# Fitting a helical minibinder to a TfoX N-terminal domain protein

How does a small protein cover an oily surface while satisfying the charges around it? The target, a TfoX N-terminal domain-containing protein from Acetobacteraceae, presents methionine, leucine and aromatic side chains on its strands and loops, alongside arginines, a lysine and exposed backbone. A binder has to accommodate both kinds of chemistry.

Target sequence: MRQPDRLADLVVELLDPLGPVSARRMFGGVGLFHRGLMFGLIVRDELFLKAGAANLAAFEAAGEAAFSYETRTGTHTLRSYWRCPPDLLDDGETFRDWARKAIEAATEASRAKPKAPRRRATGP

Starting binder, 67 residues: QSPVIERILELLIEIIEEDEEGEEEEEDEEYSLRALIRFIIEMIENGYDPEDILVIAILFLMWRRRR

Predicted complex (target, then binder):
Amino acid sequence: MRQPDRLADLVVELLDPLGPVSARRMFGGVGLFHRGLMFGLIVRDELFLKAGAANLAAFEAAGEAAFSYETRTGTHTLRSYWRCPPDLLDDGETFRDWARKAIEAATEASRAKPKAPRRRATGP
Amino acid sequence: QSPVIERILELLIEIIEEDEEGEEEEEDEEYSLRALIRFIIEMIENGYDPEDILVIAILFLMWRRRR
Repeated sequence: MRQPDRLADLVVELLDPLGPVSARRMFGGVGLFHRGLMFGLIVRDELFLKAGAANLAAFEAAGEAAFSYETRTGTHTLRSYWRCPPDLLDDGETFRDWARKAIEAATEASRAKPKAPRRRATGP
Repeated sequence: QSPVIERILELLIEIIEEDEEGEEEEEDEEYSLRALIRFIIEMIENGYDPEDILVIAILFLMWRRRR
């Protein structure tokens, strides 16, 4: 039973005006990619968007939280991904604005890396 | 930088130790530990953000625990 696949299809459809978004199944969830950069994550039928300095406050103002997960050492928080308010999926223009900012956060994270150089995109 | 890489390694160790307690002989190749390692290597070679590599390991751990 794969509820993330239905949400993934909806999200890809809603974001079509932003250019190509692809969904890639990644074990217990789905990653959302724009031009090779991951900006979204679907886990247990919830959508999370990449956060950076420019968009973090919007998640907090909406009362949302960063993604959390359990390990043997306890509960941990992944602060690079915050829950998208579910009501935004009913408001495509606002949702696209939030997604655009997540893509910008992913781009900033990529640009800040001291990584060497390969321009070869293998794609999911 | 260092905390993300350390977290990734901690998750991988936890996954490996769970495999030592029970073999997954019937598991689909697509969802195996080998597949996880190949995916991580692919992400490293393509220069993905270490935070996104951590996500993959988290998703694998979560998937394993649902069984």

All structures and outcomes here are computed, not measured. Each round makes one or more swaps in the binder and compares the result with the reference, the best design so far.

## Round 1: Arg7Tyr + Leu61Tyr

In the binder, Arg7 packs and hydrogen-bonds with target His76, while Leu61 grazes target Glu70 and Thr71. Does Arg7Tyr + Leu61Tyr damage the interface?

Prediction: Yes, binding likely suffers. Tyr61 rests on target Thr71, but Tyr7 finds no steady partner, and binder Leu11 and Glu14 lose their packing against Thr71. Giving up the His76 bond is a plausible cause, though either swap could contribute.

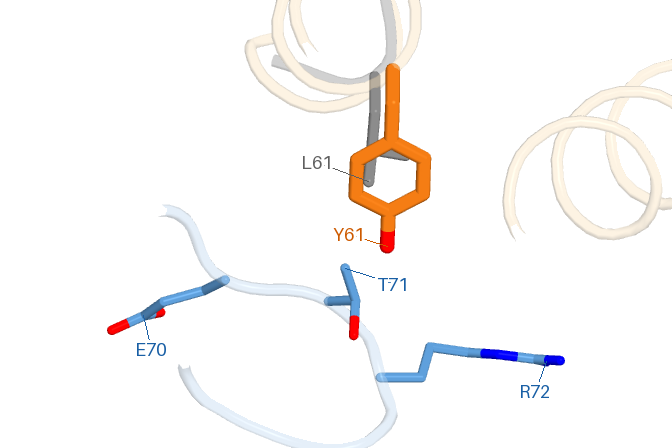
Leu61Tyr near target Glu70, Thr71 and Arg72, with the old side chain gray, the new one orange and target residues blue. Here and below, any dashes link polar atoms that lie close in one sampled model; only those that persist from model to model count as bonds in the text.

## Round 2: Leu61Arg

Binder Leu61 only brushes target Glu70 and Thr71. Where does Leu61Arg belong: stronger binder, weaker binder or no change?

Prediction: No appreciable change. Arg61 hydrogen-bonds to the target's Glu70 backbone, while binder Glu14 and Met62 lose contact with target Thr71 and Phe67, respectively. Gain and losses may cancel, and the starting design remains the reference.

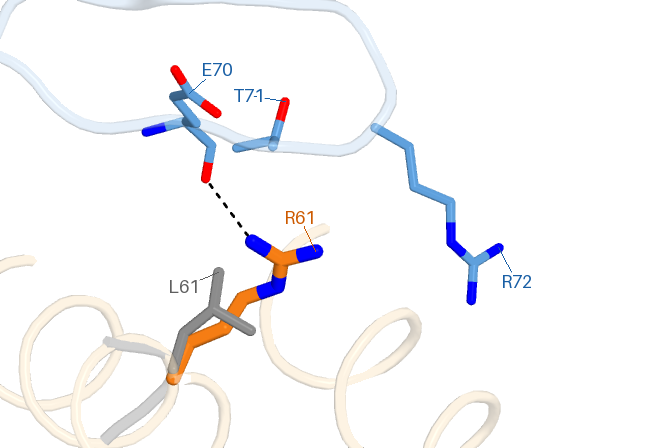
Leu61Arg beside target Glu70, Thr71 and Arg72.

## Round 3: Ile44Ala

Ile44, in the binder's second helix, has no steady contact with the target. Does Ile44Ala compromise binding?

Prediction: No, modelled binding is intact. Ala44 makes no lasting contact either, so the larger side chain appears dispensable for the interface. With nothing gained, the swap is left behind.

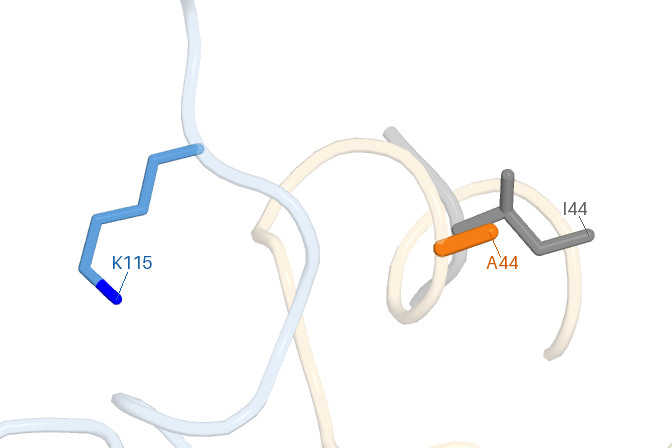
Ile44Ala with target Lys115.

## Round 4: Tyr48Asn

Tyr48, in the loop between the binder's second and third helices, lies against target Phe33 and hydrogen-bonds to the Gly36 backbone. If the reference acquires Tyr48Asn, which way does binding move?

Prediction: Upward, most likely. Asn48 bonds to the target backbone at both Gly36 and Met38 and packs against Leu37. Binder Phe39 moves from target Phe27 to Phe33, and binder Ala35 picks up Phe27.

A short amide that can both donate and accept hydrogen bonds probably suits this exposed backbone better than a bulky ring. This design becomes the reference.

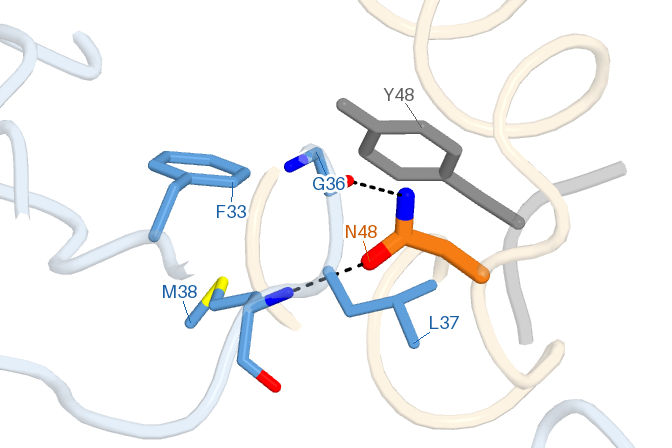
Tyr48Asn among target Phe33, Gly36, Leu37 and Met38.

## Round 5: Leu36Phe

Leu36, in the binder's second helix, leans on target Phe27. How does Leu36Phe look for binding?

Prediction: Poor; computed binding deteriorates. Phe36 still touches target Phe27, but binder Ala35 no longer does. The larger ring may crowd its neighbor away without adding a new partner.

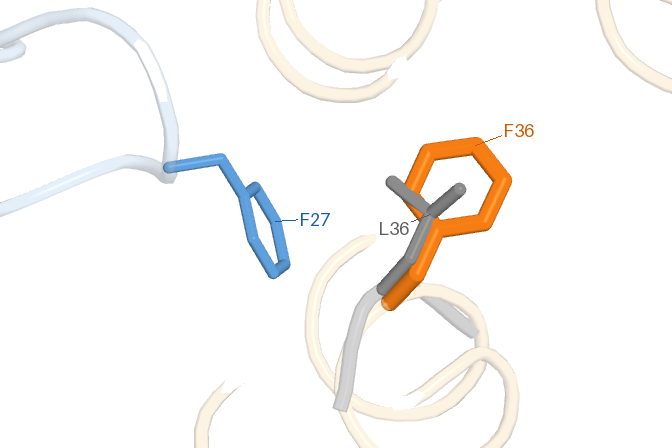
Leu36Phe next to target Phe27.

## Round 6: Val55Lys

Val55, in the binder's third helix, nestles against target Met38, Leu41 and Tyr81. Does Val55Lys harm the interface?

Prediction: Yes, binding likely weakens. The binder shifts, and Lys55 instead meets target Tyr69, Thr77 and Leu78, while binder Glu14 lets go of target Arg72. Burying a charge in valine's greasy pocket would be costly, which may explain the move.

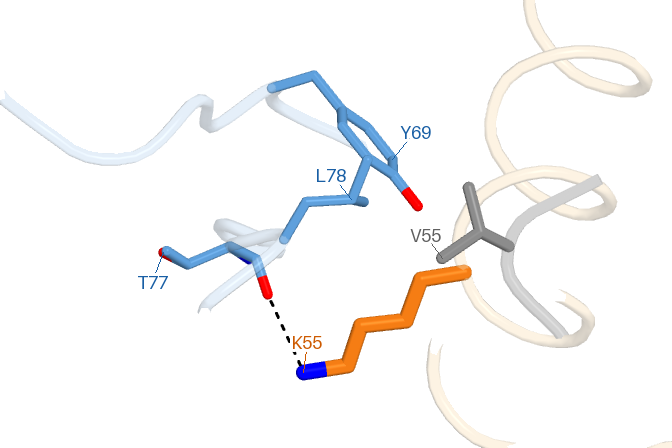
Val55Lys with target Tyr69, Thr77 and Leu78, the old binder laid onto the new pose.

## Round 7: Leu36Phe + Trp63Tyr

Binder Leu36 and Trp63 both touch target Phe27. Does Leu36Phe + Trp63Tyr give a stronger binder, a weaker one or no change?

Prediction: A weaker binder is expected. Both new rings reach target Phe27, but binder Ala35 again loses it. Leu36Phe alone produces the same loss in round 5, making it the likelier culprit.

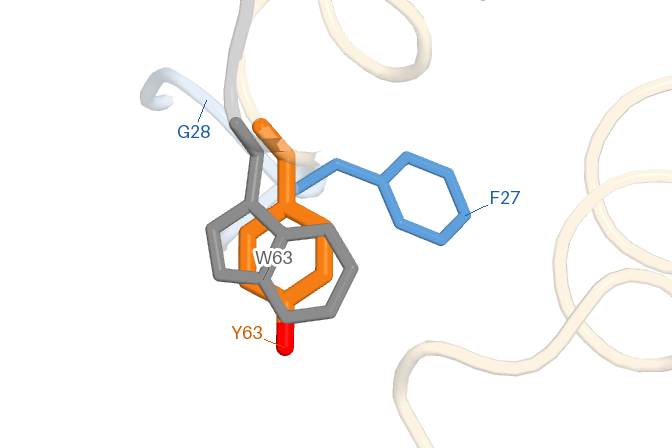
Trp63Tyr beside target Phe27 and Gly28.

## Round 8: Met43Ile + Leu59Tyr

Binder Met43 touches target Met38. Binder Leu59 fits against target Met26, Gly28, Gly29 and Leu41, with a backbone-to-backbone hydrogen bond to Gly28. Is binding compromised by Met43Ile + Leu59Tyr?

Prediction: Yes, modelled binding is severely compromised. The pose changes, with Ile43 on target Phe33 and Tyr59 over target Val43, Phe67 and Tyr69. The Gly28 bond is gone. Tyrosine may be too large for leucine's niche by the glycines, although Ile43 could share the blame.

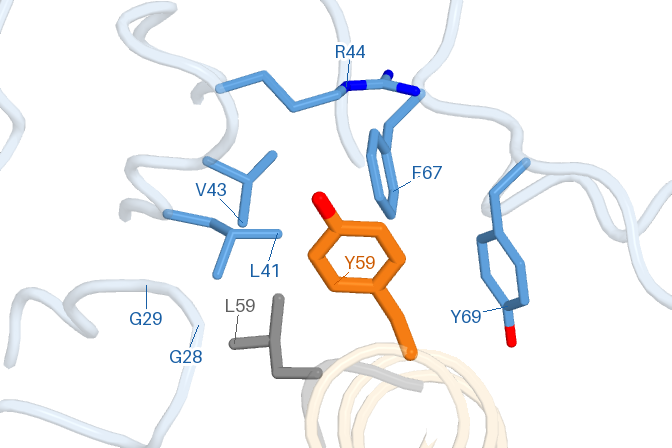
Leu59Tyr amid target Gly28, Gly29, Leu41, Val43, Phe67 and Tyr69.

## Round 9: Leu11Val + Trp63Tyr

Leu11, in the binder's first helix, packs against target Thr71, and Trp63, in its third, against target Phe27. Suppose the reference takes on Leu11Val + Trp63Tyr: which way does binding go?

Prediction: Most likely up. Val11 only skims target Thr71, which binder Glu14 now packs against, and Tyr63 keeps the Phe27 contact. Smaller side chains may let the helices settle more comfortably, but neither swap is tested alone, so the credit stays with the pair. Both join the reference.

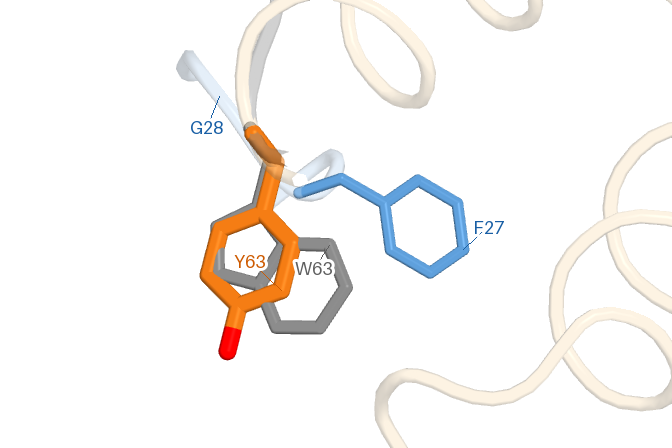
Trp63Tyr with target Phe27 and Gly28.

## Round 10: Gly47Glu + Ile58Gln

The backbone of binder loop residue Gly47 hydrogen-bonds to target Ser110, and binder Ile58 packs against target Phe67 and Tyr69. What is the outlook for Gly47Glu + Ile58Gln?

Prediction: Very poor; computed binding falls sharply. Glu47 keeps the Ser110 bond, but Gln58 retains only Tyr69, and binder Arg7 loses target His76. A polar amide may suit the aromatic patch badly, or the loop may need glycine's flexibility; the pair cannot separate these explanations.

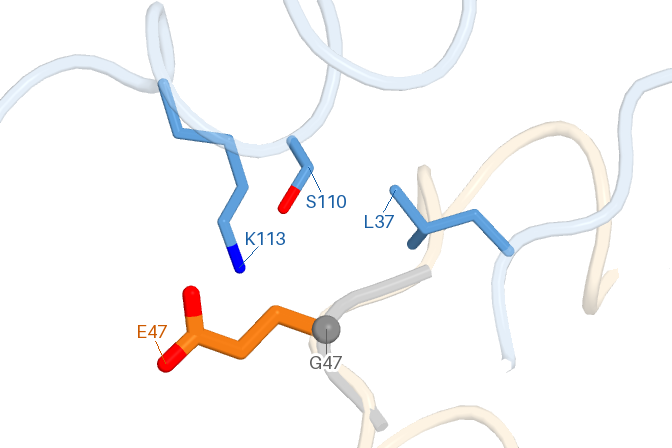
Gly47Glu near target Leu37, Ser110 and Lys113.

## Round 11: Val11His + Asp52Met

Binder Val11 grazes target Thr71. Binder Asp52 forms a salt bridge with target Lys50, hydrogen-bonds to Tyr81 and touches Met38. Does Val11His + Asp52Met damage the interface?

Prediction: Yes, binding likely suffers badly. His11 bonds to target Tyr69 and touches Thr71 and His76, while binder Arg7 loses its His76 hydrogen bond. Met52 keeps only Met38. Losing the carboxylate's two polar links probably outweighs the histidine's new contacts, though His11 may itself be disruptive.

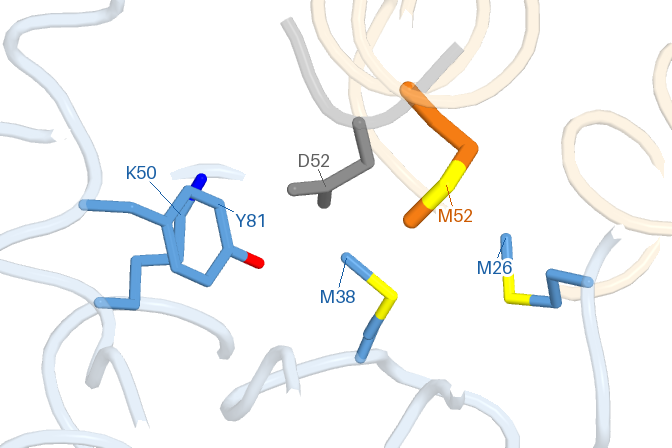
Asp52Met among target Met26, Met38, Lys50 and Tyr81.

## Round 12: Glu51Asp

Glu51, early in the binder's third helix, packs and hydrogen-bonds with target Ser80. How would you sort Glu51Asp: stronger, weaker or unchanged?

Prediction: Essentially unchanged. Asp51 preserves both Ser80 contacts and also touches target Leu78. Either acid seems able to reach the serine, and the reference keeps Glu51.

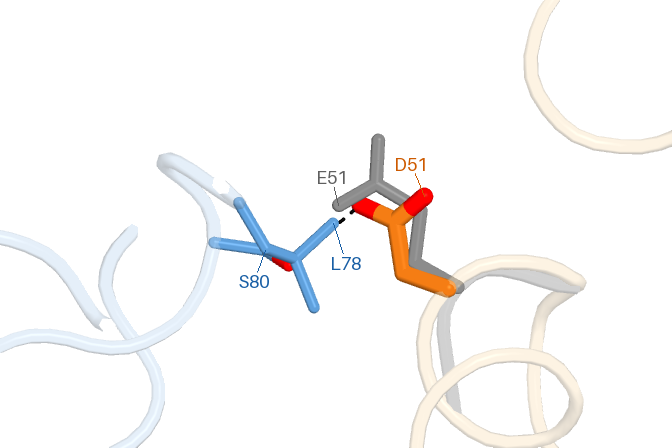
Glu51Asp beside target Leu78 and Ser80.

## Round 13: Asn48Tyr + Asp52Arg

Binder Asn48 holds the target backbone at Gly36 and Met38, while binder Asp52 pairs with target Lys50 and Tyr81. Does Asn48Tyr + Asp52Arg compromise binding?

Prediction: Yes, modelled binding is compromised. Tyr48 has no stable contact, and Arg52 merely brushes target Phe33 and Gly36. Binder Glu51 takes over the salt bridge to target Lys50, apparently without making up the loss. Undoing round 4 and bringing a positive charge near a lysine could both hurt.

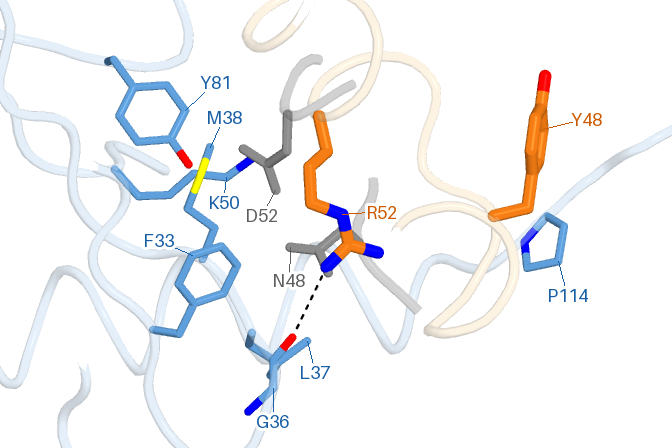
Asn48Tyr + Asp52Arg with target Phe33, Gly36, Leu37, Met38, Lys50 and Tyr81.

## Round 14: Leu61Arg

In the present reference, binder Leu61 just reaches target Glu70. If it becomes arginine in this setting, where does binding head?

Prediction: Probably nowhere; it stays flat. Arg61 bonds to the target's Glu70 backbone as binder Arg65 gives up that same role, suggesting a simple exchange. New bonds from binder Glu10 to target Thr71 and Thr73 bring no evident benefit, and Leu61 stays.

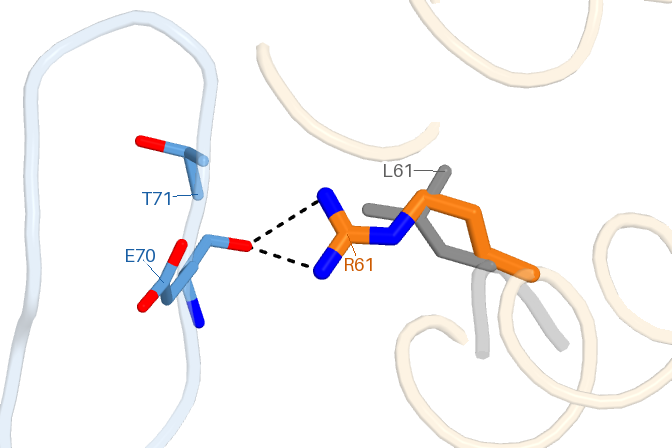
Leu61Arg near target Glu70 and Thr71.

## Round 15: Pro3Glu

Pro3, at the start of the binder's first helix, makes no steady target contact. How does Pro3Glu look?

Prediction: Unremarkable, with computed binding about the same. Glu3 also lacks a partner, probably because it sits too far from the target. The swap is not kept.

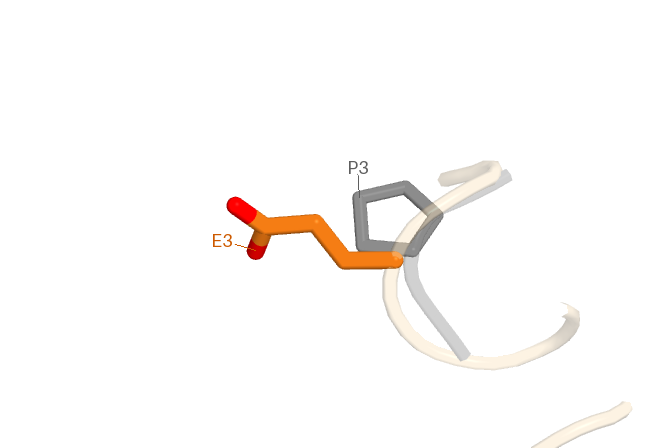
Pro3Glu, with no target residue close enough to draw.

## Round 16: Glu20Ala

Glu20, at the other end of that binder helix, has no lasting target contact. Does Glu20Ala hurt the interface?

Prediction: No, binding likely holds. Ala20 stays clear of the target too, so this charge seems to contribute little. The reference is unchanged.

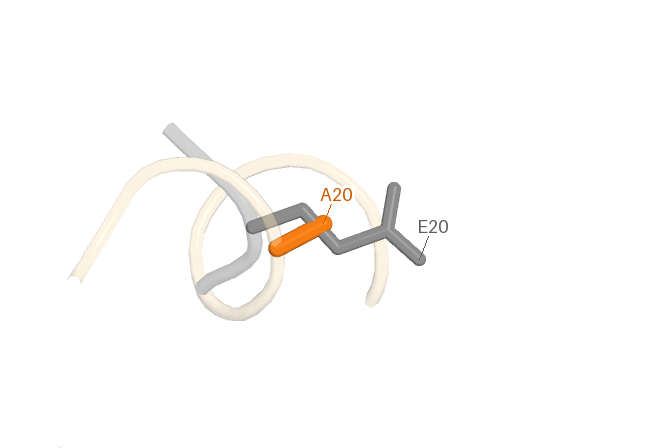
Glu20Ala, too distant for any target residue to be shown.

## Round 17: Leu54Phe

Leu54, in the binder's third helix, lightly touches target Tyr69 and Leu78. Is Leu54Phe a stronger binder, a weaker binder or neither?

Prediction: A much weaker binder is expected. Phe54 packs against both residues, but binder Arg7 loses target His76 and binder Glu14 loses its packing on target Thr71. The ring may wedge the first helix away, so a closer local fit comes at a cost elsewhere.

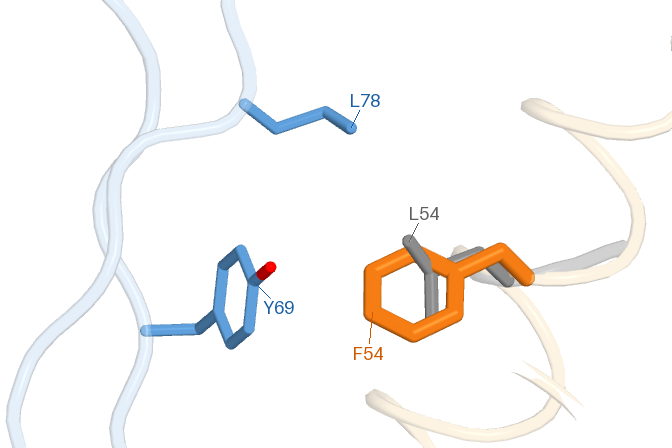
Leu54Phe with target Tyr69 and Leu78.

## What this target wants

The best design is that of round 9, carrying Leu11Val + Tyr48Asn + Trp63Tyr. It is predicted to bind far better than the start, with a confidently modelled interface.

Final binder: QSPVIERILEVLIEIIEEDEEGEEEEEDEEYSLRALIRFIIEMIENGNDPEDILVIAILFLMYRRRR

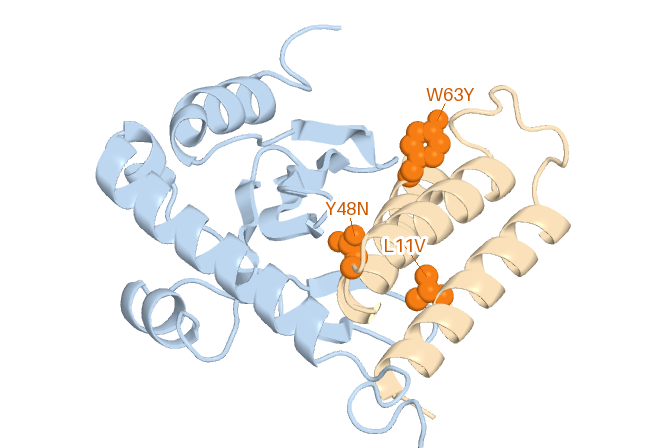
The final complex, target pale blue and binder pale orange, with side chains that differ from the start as orange spheres.

The predictions favor a nonpolar core of moderately sized side chains. Binder Val55, Ile58 and Leu59 cover target Met38, Leu41, Phe67, Tyr69 and the Gly28 loop, while binder Ala35, Leu36, Ile56, Phe60 and Tyr63 gather around target Phe27.

Around that core, they favor well-matched polar groups: the small amide of binder Asn48 on the target's Gly36 and Met38 backbone, the acid of binder Asp52 by target Lys50 and Tyr81, and either acid at binder position 51 for target Ser80. Binder Arg7 holds target His76, a bond missing from several of the poorer designs.

They disfavor a charge at binder position 55 and phenylalanine at 36 or 54. Paired swaps also caution against tyrosine at 59, glutamine at 58 and removing the acid at 52. The swaps tried alone at 3, 20, 44 and 61 make little predicted difference.